The binder covered a surface made mostly of loops, flanked by a few strand residues, on a DUF551 domain-containing protein from Haemophilus parahaemolyticus. All structures and binding outcomes described here were computed, and none was measured in the laboratory.

The target sequence was: MSNWIKCSERLPEVIGEFNMSHSILLYGQEDVFEPFCIFIGYMIEGNRFYSDNGECENITHWQPLPEPPREK

The starting binder, a nanobody, was: QVQLVESGGGLVQAGDSLTLSCAASGRTSSIREMGWFRQHPGKEREFVASIDMGFGVLYYADSVKGRFTISRDDVKNMVYLQMNSLKPEDTAVYYCAALARDESDPTGRLTPYWGQGTQVTVSS

Computed backbone of the complex, before any changes:
Amino acid sequence: MSNWIKCSERLPEVIGEFNMSHSILLYGQEDVFEPFCIFIGYMIEGNRFYSDNGECENITHWQPLPEPPREK
Amino acid sequence: QVQLVESGGGLVQAGDSLTLSCAASGRTSSIREMGWFRQHPGKEREFVASIDMGFGVLYYADSVKGRFTISRDDVKNMVYLQMNSLKPEDTAVYYCAALARDESDPTGRLTPYWGQGTQVTVSS
């Protein structure tokens, strides 16, 4: 079961005193011309979200990555 | 996994400039962010500046903005901190730091790595 967190209610935490979060699931747009979808990314200071393709737009929800399979 | 070695610290006068260098070695491809922190005598370590390894996004603490510049040489795995207009308040031990994936951690979470620090002393 997914537990999406609204960015308007609570942002992901940055790691210690650094400016970057762990990798997380994002819901939003990788580009203003892309549809809303789920993808992996991270947050950098100032409520800025990134994927492997660059800075993202209109990120509305996030959640932690699931735990890996036990036999990994 | 990752080793960080700082250099370039020393004793300078107020108003002088100084460049710190940090050499990264080991599994440097796992590094996602590098930066500088400093620790004043008797105080907690505080953030100074950082650079994101993906798209090169820069961040500065308000106390150094406009005076310090962080930069990176990807080929040499070096990060530099150019410190201009130094003040006695900048006196501290400066630590290079990195966030990198710890391959022994099956969750893939980032782990902080720290150098041993380099002393910067700014006399008035």
């Amino acid at each position: 079961m997914s537990n999406w967190i609204k960015c308007s209610e609570r942002l992901p935490e940055v790691i210690g005193e650094f400016n970057m979060s762990h990798s997380i699931l994002l819901y939003g747009q990788e580009d203003v011309f892309e549809p809303f979808c789920i993808f992996i990314g991270y947050m950098i200071e100032g409520n800025r979200f990134y994927s492997d393709n660059g800075e993202c737009e209109n990120i509305t929800h996030w959640q932690p990555l699931p735990e890996p399979p036990r036999e990994k | 996994q990752v080793q960080l070695v700082e250099s370039g610290g020393g004793l300078v006068q107020a108003g002088d400039s100084l460049t710190l260098s940090c050499a990264a070695s080991g599994r440097t491809s796992s590094i996602r962010e590098m930066g500088w922190f400093r620790q004043h005598p008797g105080k907690e370590r505080e953030f100074v500046a950082s650079i994101d390894m993906g798209f090169g996004v820069l961040y500065y603490a308000d106390s150094v903005k406009g005076r310090f510049t962080i930069s990176r040489d990807d080929v040499k795995n070096m990060v530099y901190l150019q410190m201009n207009s130094l003040k006695p308040e900048d006196t501290a031990v400066y630590y290079c730091a990195a966030l990198a994936r710890d391959e022994s951690d099956p969750t893939g979470r980032l782990t902080p790595y720290w150098g041993q620090g380099t002393q910067v002393t700014v006399s008035s």

Residues are numbered sequentially along each chain, without an antibody numbering scheme. At the start, the binder's framework and CDR3 gathered around target Phe18, CDR1 reached target Met20, and CDR2 extended toward target Tyr50 and the loop from Asp52 to Gly54. Each mutant carried one substitution in the running best, initially the starting binder, and was compared with it.

Applied to this binder, Thr107Ser in CDR3 was predicted to be neutral for binding. Threonine had only grazed target Glu67 and Pro68, and serine still brushed Pro68. So marginal a contact probably had little to lose with the methyl group. Thr107 stayed.

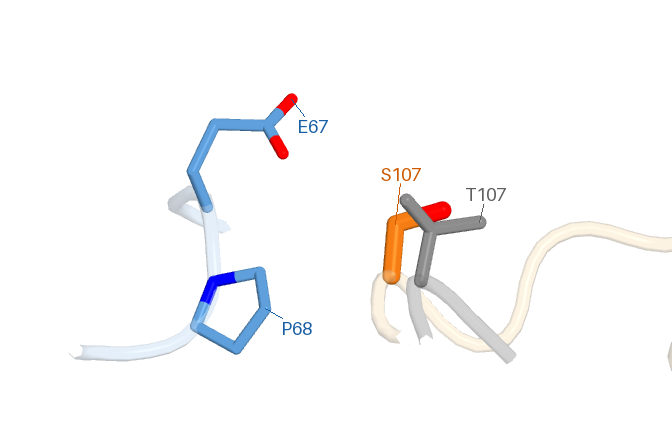
Thr107Ser is shown near target Glu67 and Pro68, with the old side chain in gray, the new one in orange and target residues in blue. Dashes in these pictures mark polar contacts in a single prediction; the text counts only contacts that most of the models share.

Consider Asp52Asn in CDR2, which tended to leave predicted binding alone. The aspartate had rested against target Met20, whereas the uncharged asparagine hydrogen-bonded to target Tyr42. One contact apparently offset the other, and the substitution was not kept.

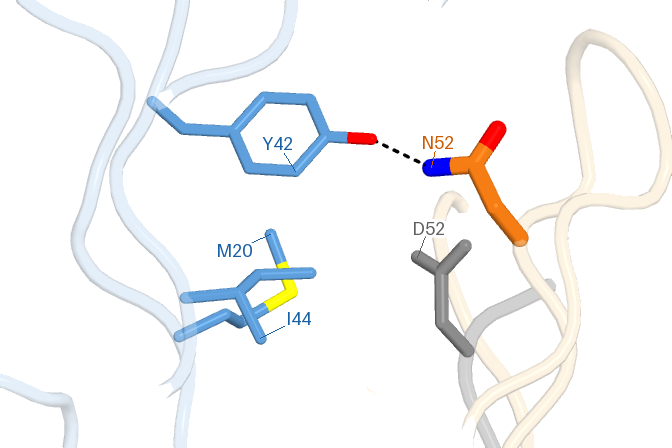
Asp52Asn is shown with target Met20, Tyr42 and Ile44.

As a result of Arg109Tyr in CDR3, predicted affinity was lost. Arginine had lain against target His22, but the mutant could not be placed on the target with confidence. A rigid ring may be a poor stand-in for a flexible, charged chain here. Arg109 remained.

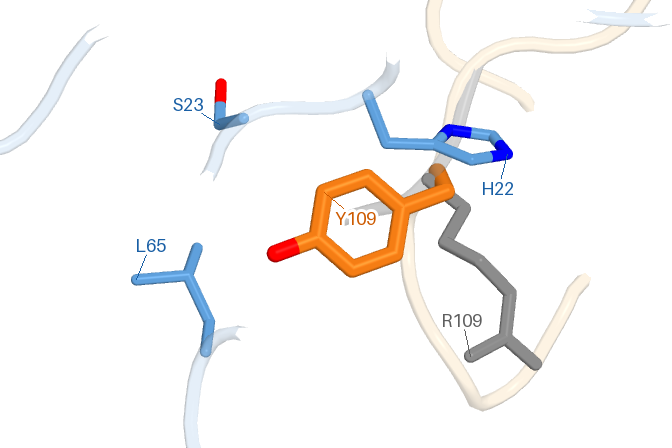
Arg109Tyr is overlaid on the earlier design's pose, with target His22, Ser23 and Leu65.

In models of the complex, the CDR2 mutant Tyr59Lys bound about as favorably as the running best. Lysine preserved tyrosine's contact with target Asn19 and added packing and a salt bridge with target Glu45. Meanwhile, target Phe18 gained binder Glu33 as a neighbor and lost binder Pro112. The new charge pair brought no net benefit, so Tyr59 stayed.

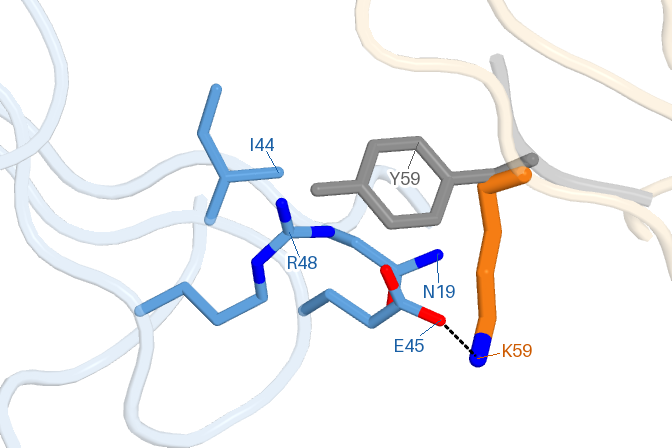
Tyr59Lys is shown with target Asn19, Ile44, Glu45 and Arg48.

Leu110His in CDR3 was predicted to be detrimental to binding and was dropped. Leucine had packed against target Ile15 while making a backbone hydrogen bond with target His22. The mutant had no reliable placement, though a polar ring plausibly suited the greasy Ile15 less well.

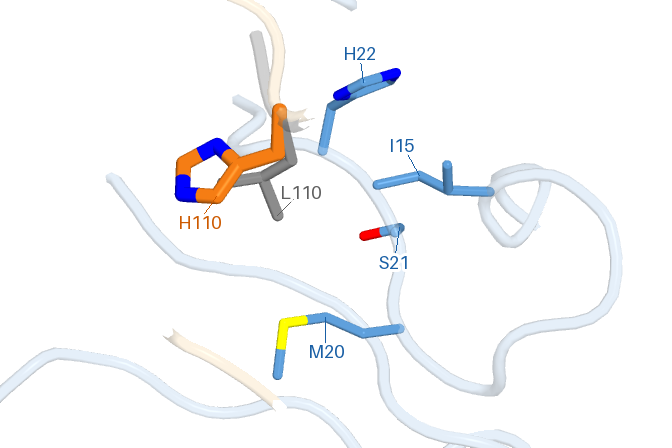
Leu110His is overlaid on the earlier design's pose, with target Ile15, Met20, Ser21 and His22.

Next came Arg109Trp, which tended to worsen predicted binding and was set aside. As with tyrosine, the arginine's contact with target His22 gave way to an uncertain binding arrangement. Both aromatics removed charge and flexibility together, so either loss could have been responsible.

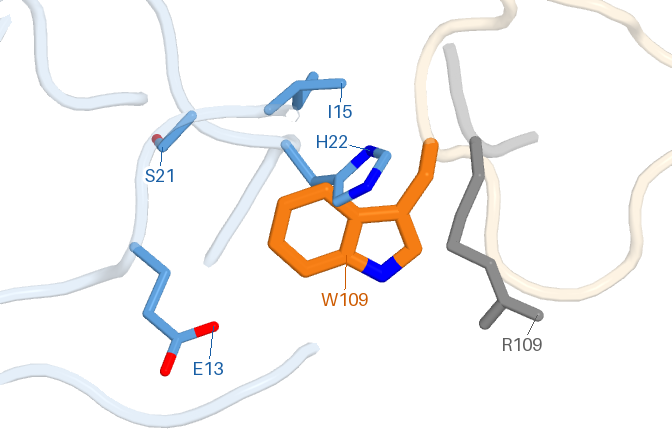
Arg109Trp is overlaid on the earlier design's pose, with target Glu13, Ile15, Ser21 and His22.

With Pro112Glu in CDR3, predicted affinity was gained, and this mutant became the running best. Both side chains packed against target Phe18. The new contacts arose in CDR1, where binder Glu33 now touched Phe18 and hydrogen-bonded to both the side chain and backbone of target Asn19. Removing proline's constraint on the backbone may have let the binder settle differently.

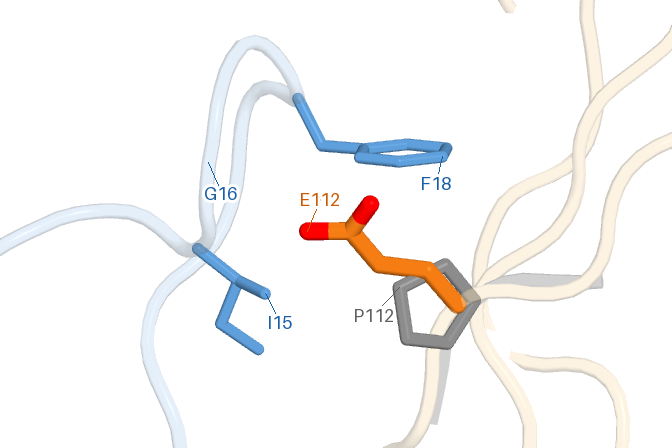
Pro112Glu is shown with target Ile15, Gly16 and Phe18.

In the modelled complex, the CDR3 mutant Leu99Ala bound far less favorably than the running best and was discarded. Leucine had spanned target Ile15 and Phe18, and without it no dependable binding position emerged. Alanine's lone methyl group probably could not fill the space between these hydrophobic residues.

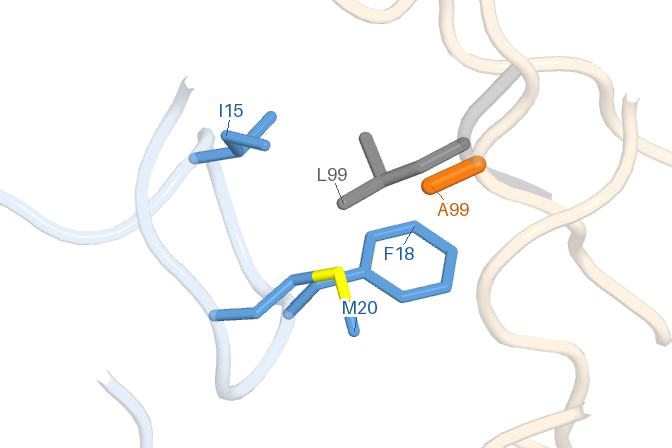
Leu99Ala is shown with target Ile15, Phe18 and Met20.

Applied to the running best, Glu33Ser in CDR1 was predicted to harm binding. Glutamate had touched target Phe18, Asn19 and Met20 and hydrogen-bonded to Asn19, while serine retained only the Met20 contact and was presumably too short for the rest. Binder Trp114 also left Phe18, although binder Asp52 gained a hydrogen bond to target Tyr42. Glu33 was retained.

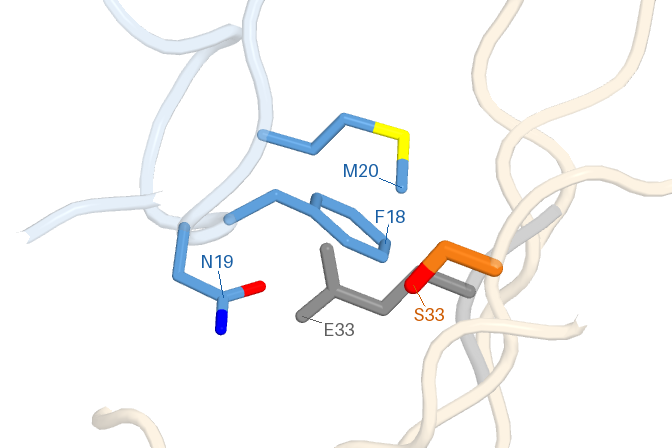
Glu33Ser is shown with target Phe18, Asn19 and Met20.

Consider Gly54Arg in CDR2, which tended to improve predicted binding. Glycine had made no consistent contact, but arginine formed a salt bridge with the target's Asp52. Its length and positive charge apparently brought an unused acidic group into the interface. The running best now carried both Glu112 and Arg54.

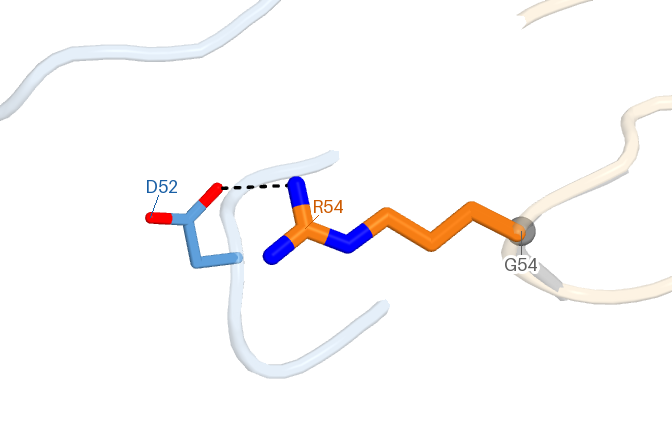
Gly54Arg is shown with the target's Asp52.

As a result of Met53Trp in CDR2, predicted affinity was neither gained nor lost. Neither side chain engaged the target steadily, so the extra bulk probably had nothing to act on, despite lying next to Arg54 in sequence. Met53 stayed.

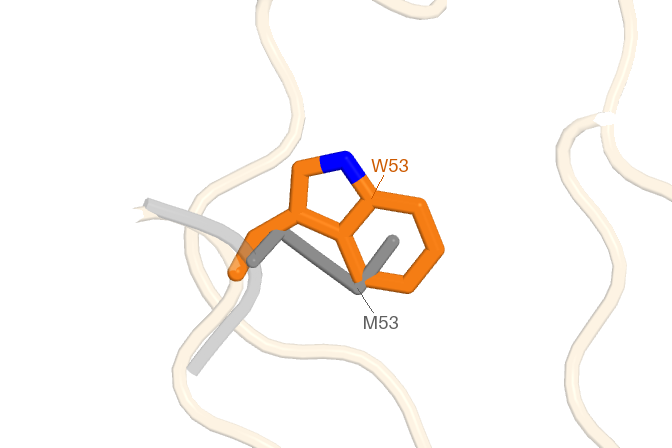
Met53Trp is shown alone, with no target residue close enough to draw.

In models of the complex, the reversion Glu112Pro bound far less favorably than the running best. Proline touched target Phe18 just as glutamate had, so the contacts did not explain the drop. Still, the preference for glutamate held with Arg54 present, and Glu112 was kept.

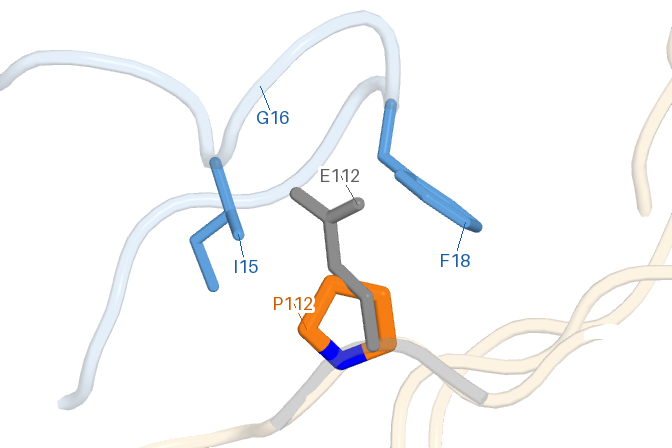
Glu112Pro is shown with target Ile15, Gly16 and Phe18.

Tyr59Met was predicted to be detrimental to binding and was not adopted. Methionine kept the tyrosine's contacts with target Asn19 and Ile44 and added target Glu45. Elsewhere, binder Arg45 formed a salt bridge with target Glu17, binder Asp52 met target Ile44, and binder Val57 met target Tyr50. However, binder Glu33 lost its packing and hydrogen bonds with Asn19, which may have outweighed those additions.

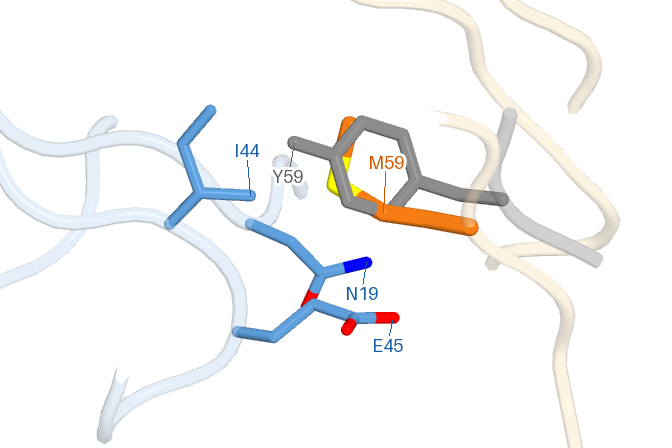
Tyr59Met is shown with target Asn19, Ile44 and Glu45.

Asp52Asn, tried again on the current running best, tended to worsen predicted binding. Both residues hydrogen-bonded to target Tyr42, but asparagine touched target Ile44 instead of Met20, and binder Val57 gained target Tyr50. Binder Glu33 again let go of target Asn19. The starting binder had lacked those Glu33 bonds, which could explain why the same substitution had been neutral there. It was not kept.

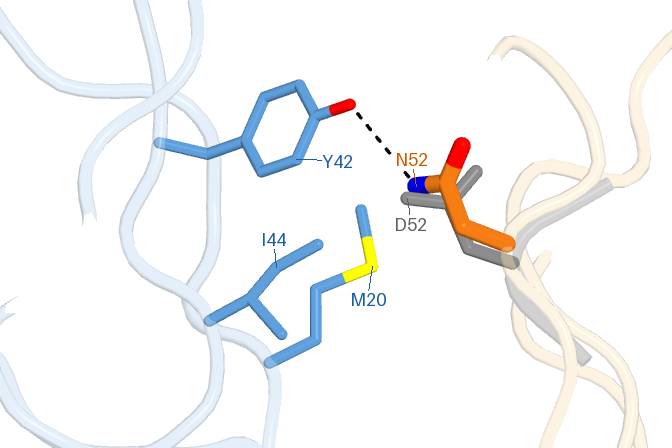
Asp52Asn is shown in this later background with target Met20, Tyr42 and Ile44.

With Leu99Met, a large amount of predicted affinity was lost. Leucine by now touched target Ile15, Phe18 and Met20, whereas the methionine mutant could not be confidently positioned. Together with the alanine result, this suggested that hydrophobicity alone was insufficient and that leucine's branched shape mattered. Leu99 remained.

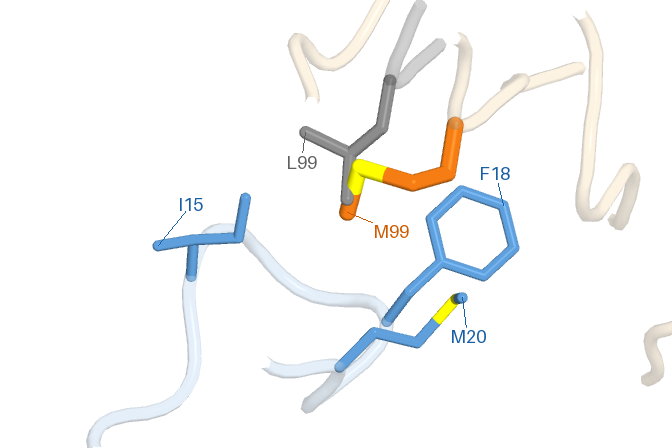
Leu99Met is shown with target Ile15, Phe18 and Met20.

In the modelled complex, Arg54Tyr bound far less favorably than the running best. The salt bridge to the target's Asp52 was replaced by a hydrogen bond to that residue's backbone. Since arginine had outperformed both glycine and tyrosine, its charge was probably what counted, and it was retained.

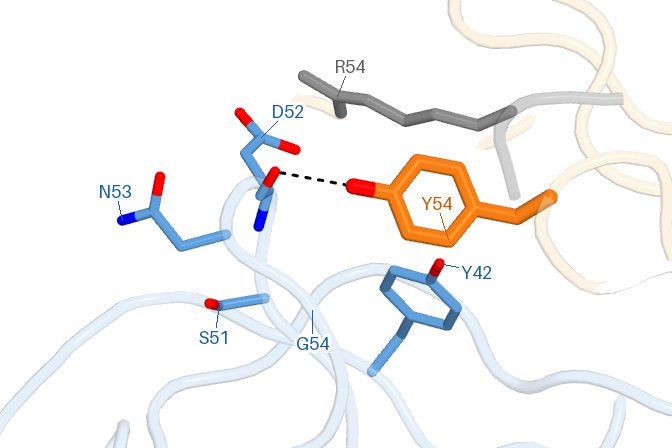
Arg54Tyr is shown with target Tyr42, Ser51, Asp52, Asn53 and Gly54.

Applied to this binder, Asp52Leu was predicted to be strongly beneficial for binding. Leucine gave up aspartate's hydrogen bond to target Tyr42 but packed against both target Met20 and Ile44. Binder Val57 also reached Ile44, and binder Tyr59 hydrogen-bonded to the backbone of target Glu45. Asparagine had removed the charge without helping, so the gain likely came from putting a nonpolar side chain between nonpolar neighbors. Leu52 joined Arg54 and Glu112 in the running best.

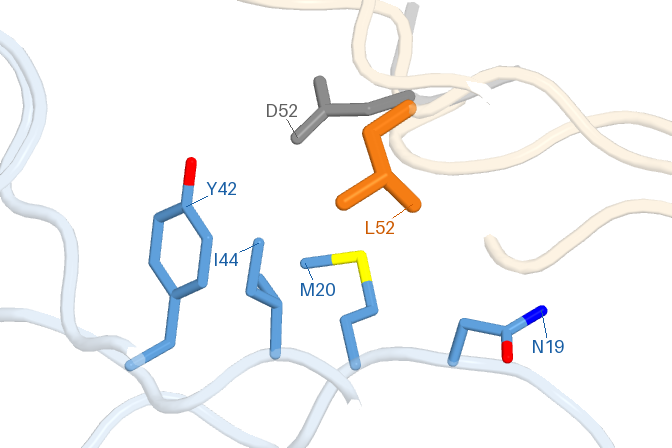
Asp52Leu is shown with target Asn19, Met20, Tyr42 and Ile44.

Consider Leu110Val, which tended to worsen predicted binding greatly. Valine kept the contact with target Ile15 and the backbone hydrogen bond with His22, but no longer reached target Met20. Binder Glu33 also lost its hold on target Asn19, while new contacts of binder Leu52 with target Tyr50 and binder Trp114 with target Glu17 did not compensate. Taken with the histidine result, this suggested a need for both reach and nonpolar character. Leu110 stayed.

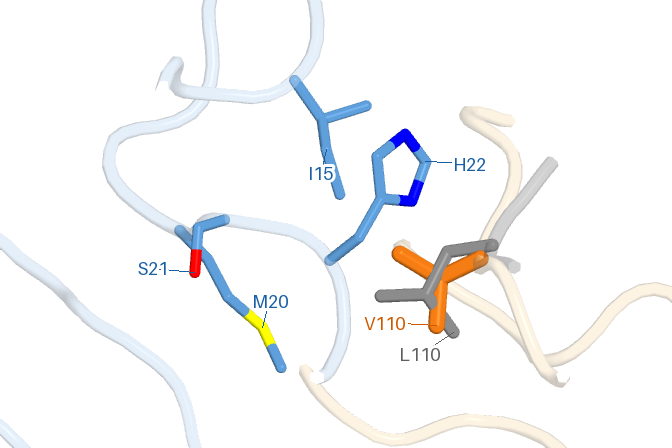
Leu110Val is shown with target Ile15, Met20, Ser21 and His22.

As a result of Phe55Tyr in CDR2, predicted affinity fell sharply. Phenylalanine had packed against target Tyr50, Asp52, Asn53 and Gly54. Tyrosine packed only against Tyr50 and Gly54, while hydrogen-bonding to the backbone of target Asp52 and Gly54, and binder Pro106 lost touch with target Pro68. Accommodating the hydroxyl may have displaced a well-seated ring. Phe55 was retained.

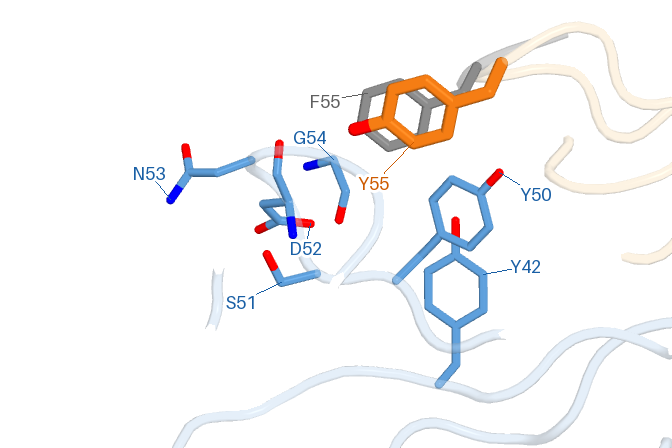
Phe55Tyr is shown with target Tyr42, Tyr50, Ser51, Asp52, Asn53 and Gly54.

The best design overall carried Asp52Leu, Gly54Arg and Pro112Glu. It was predicted to bind far better than the starting binder, with a confidently modelled interface.

Its sequence was: QVQLVESGGGLVQAGDSLTLSCAASGRTSSIREMGWFRQHPGKEREFVASILMRFGVLYYADSVKGRFTISRDDVKNMVYLQMNSLKPEDTAVYYCAALARDESDPTGRLTEYWGQGTQVTVSS

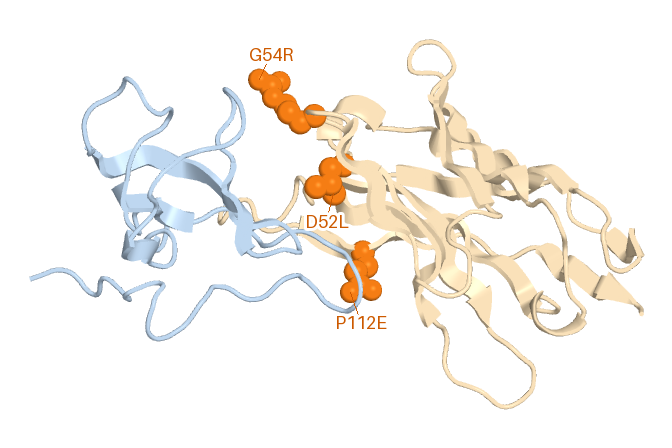
The final complex is shown with the target in pale blue, the binder in pale orange and the side chains that differ from the start as orange spheres.

For this target, the predictions favored close-fitting nonpolar side chains on its hydrophobic residues. Binder Leu99 and Leu110 covered target Ile15 and Met20, Leu52 bridged Met20 and Ile44, and Phe55 lay against target Tyr50 and the following loop. Target Phe18 was surrounded by binder Leu99, Glu33 and Glu112, along with the untested Phe37, Ala97 and Trp114.

Among polar contacts, the predictions favored a glutamate at binder position 33 that could reach target Asn19, and an arginine at 109 beside target His22. They also favored arginine at 54 beside the target's Asp52, although the final model showed packing and a backbone hydrogen bond there rather than the earlier salt bridge. Binder positions 53 and 107 tolerated the substitutions tried, and position 59 accepted lysine but not methionine, in different backgrounds.

The models argued against replacing the leucines at 99 and 110, putting aromatics at 109, tyrosine at 54 or 55, or proline at 112, and leaving a polar residue at 52. They also suggested caution toward any new contact that came at the cost of the hydrogen bonds between binder Glu33 and target Asn19.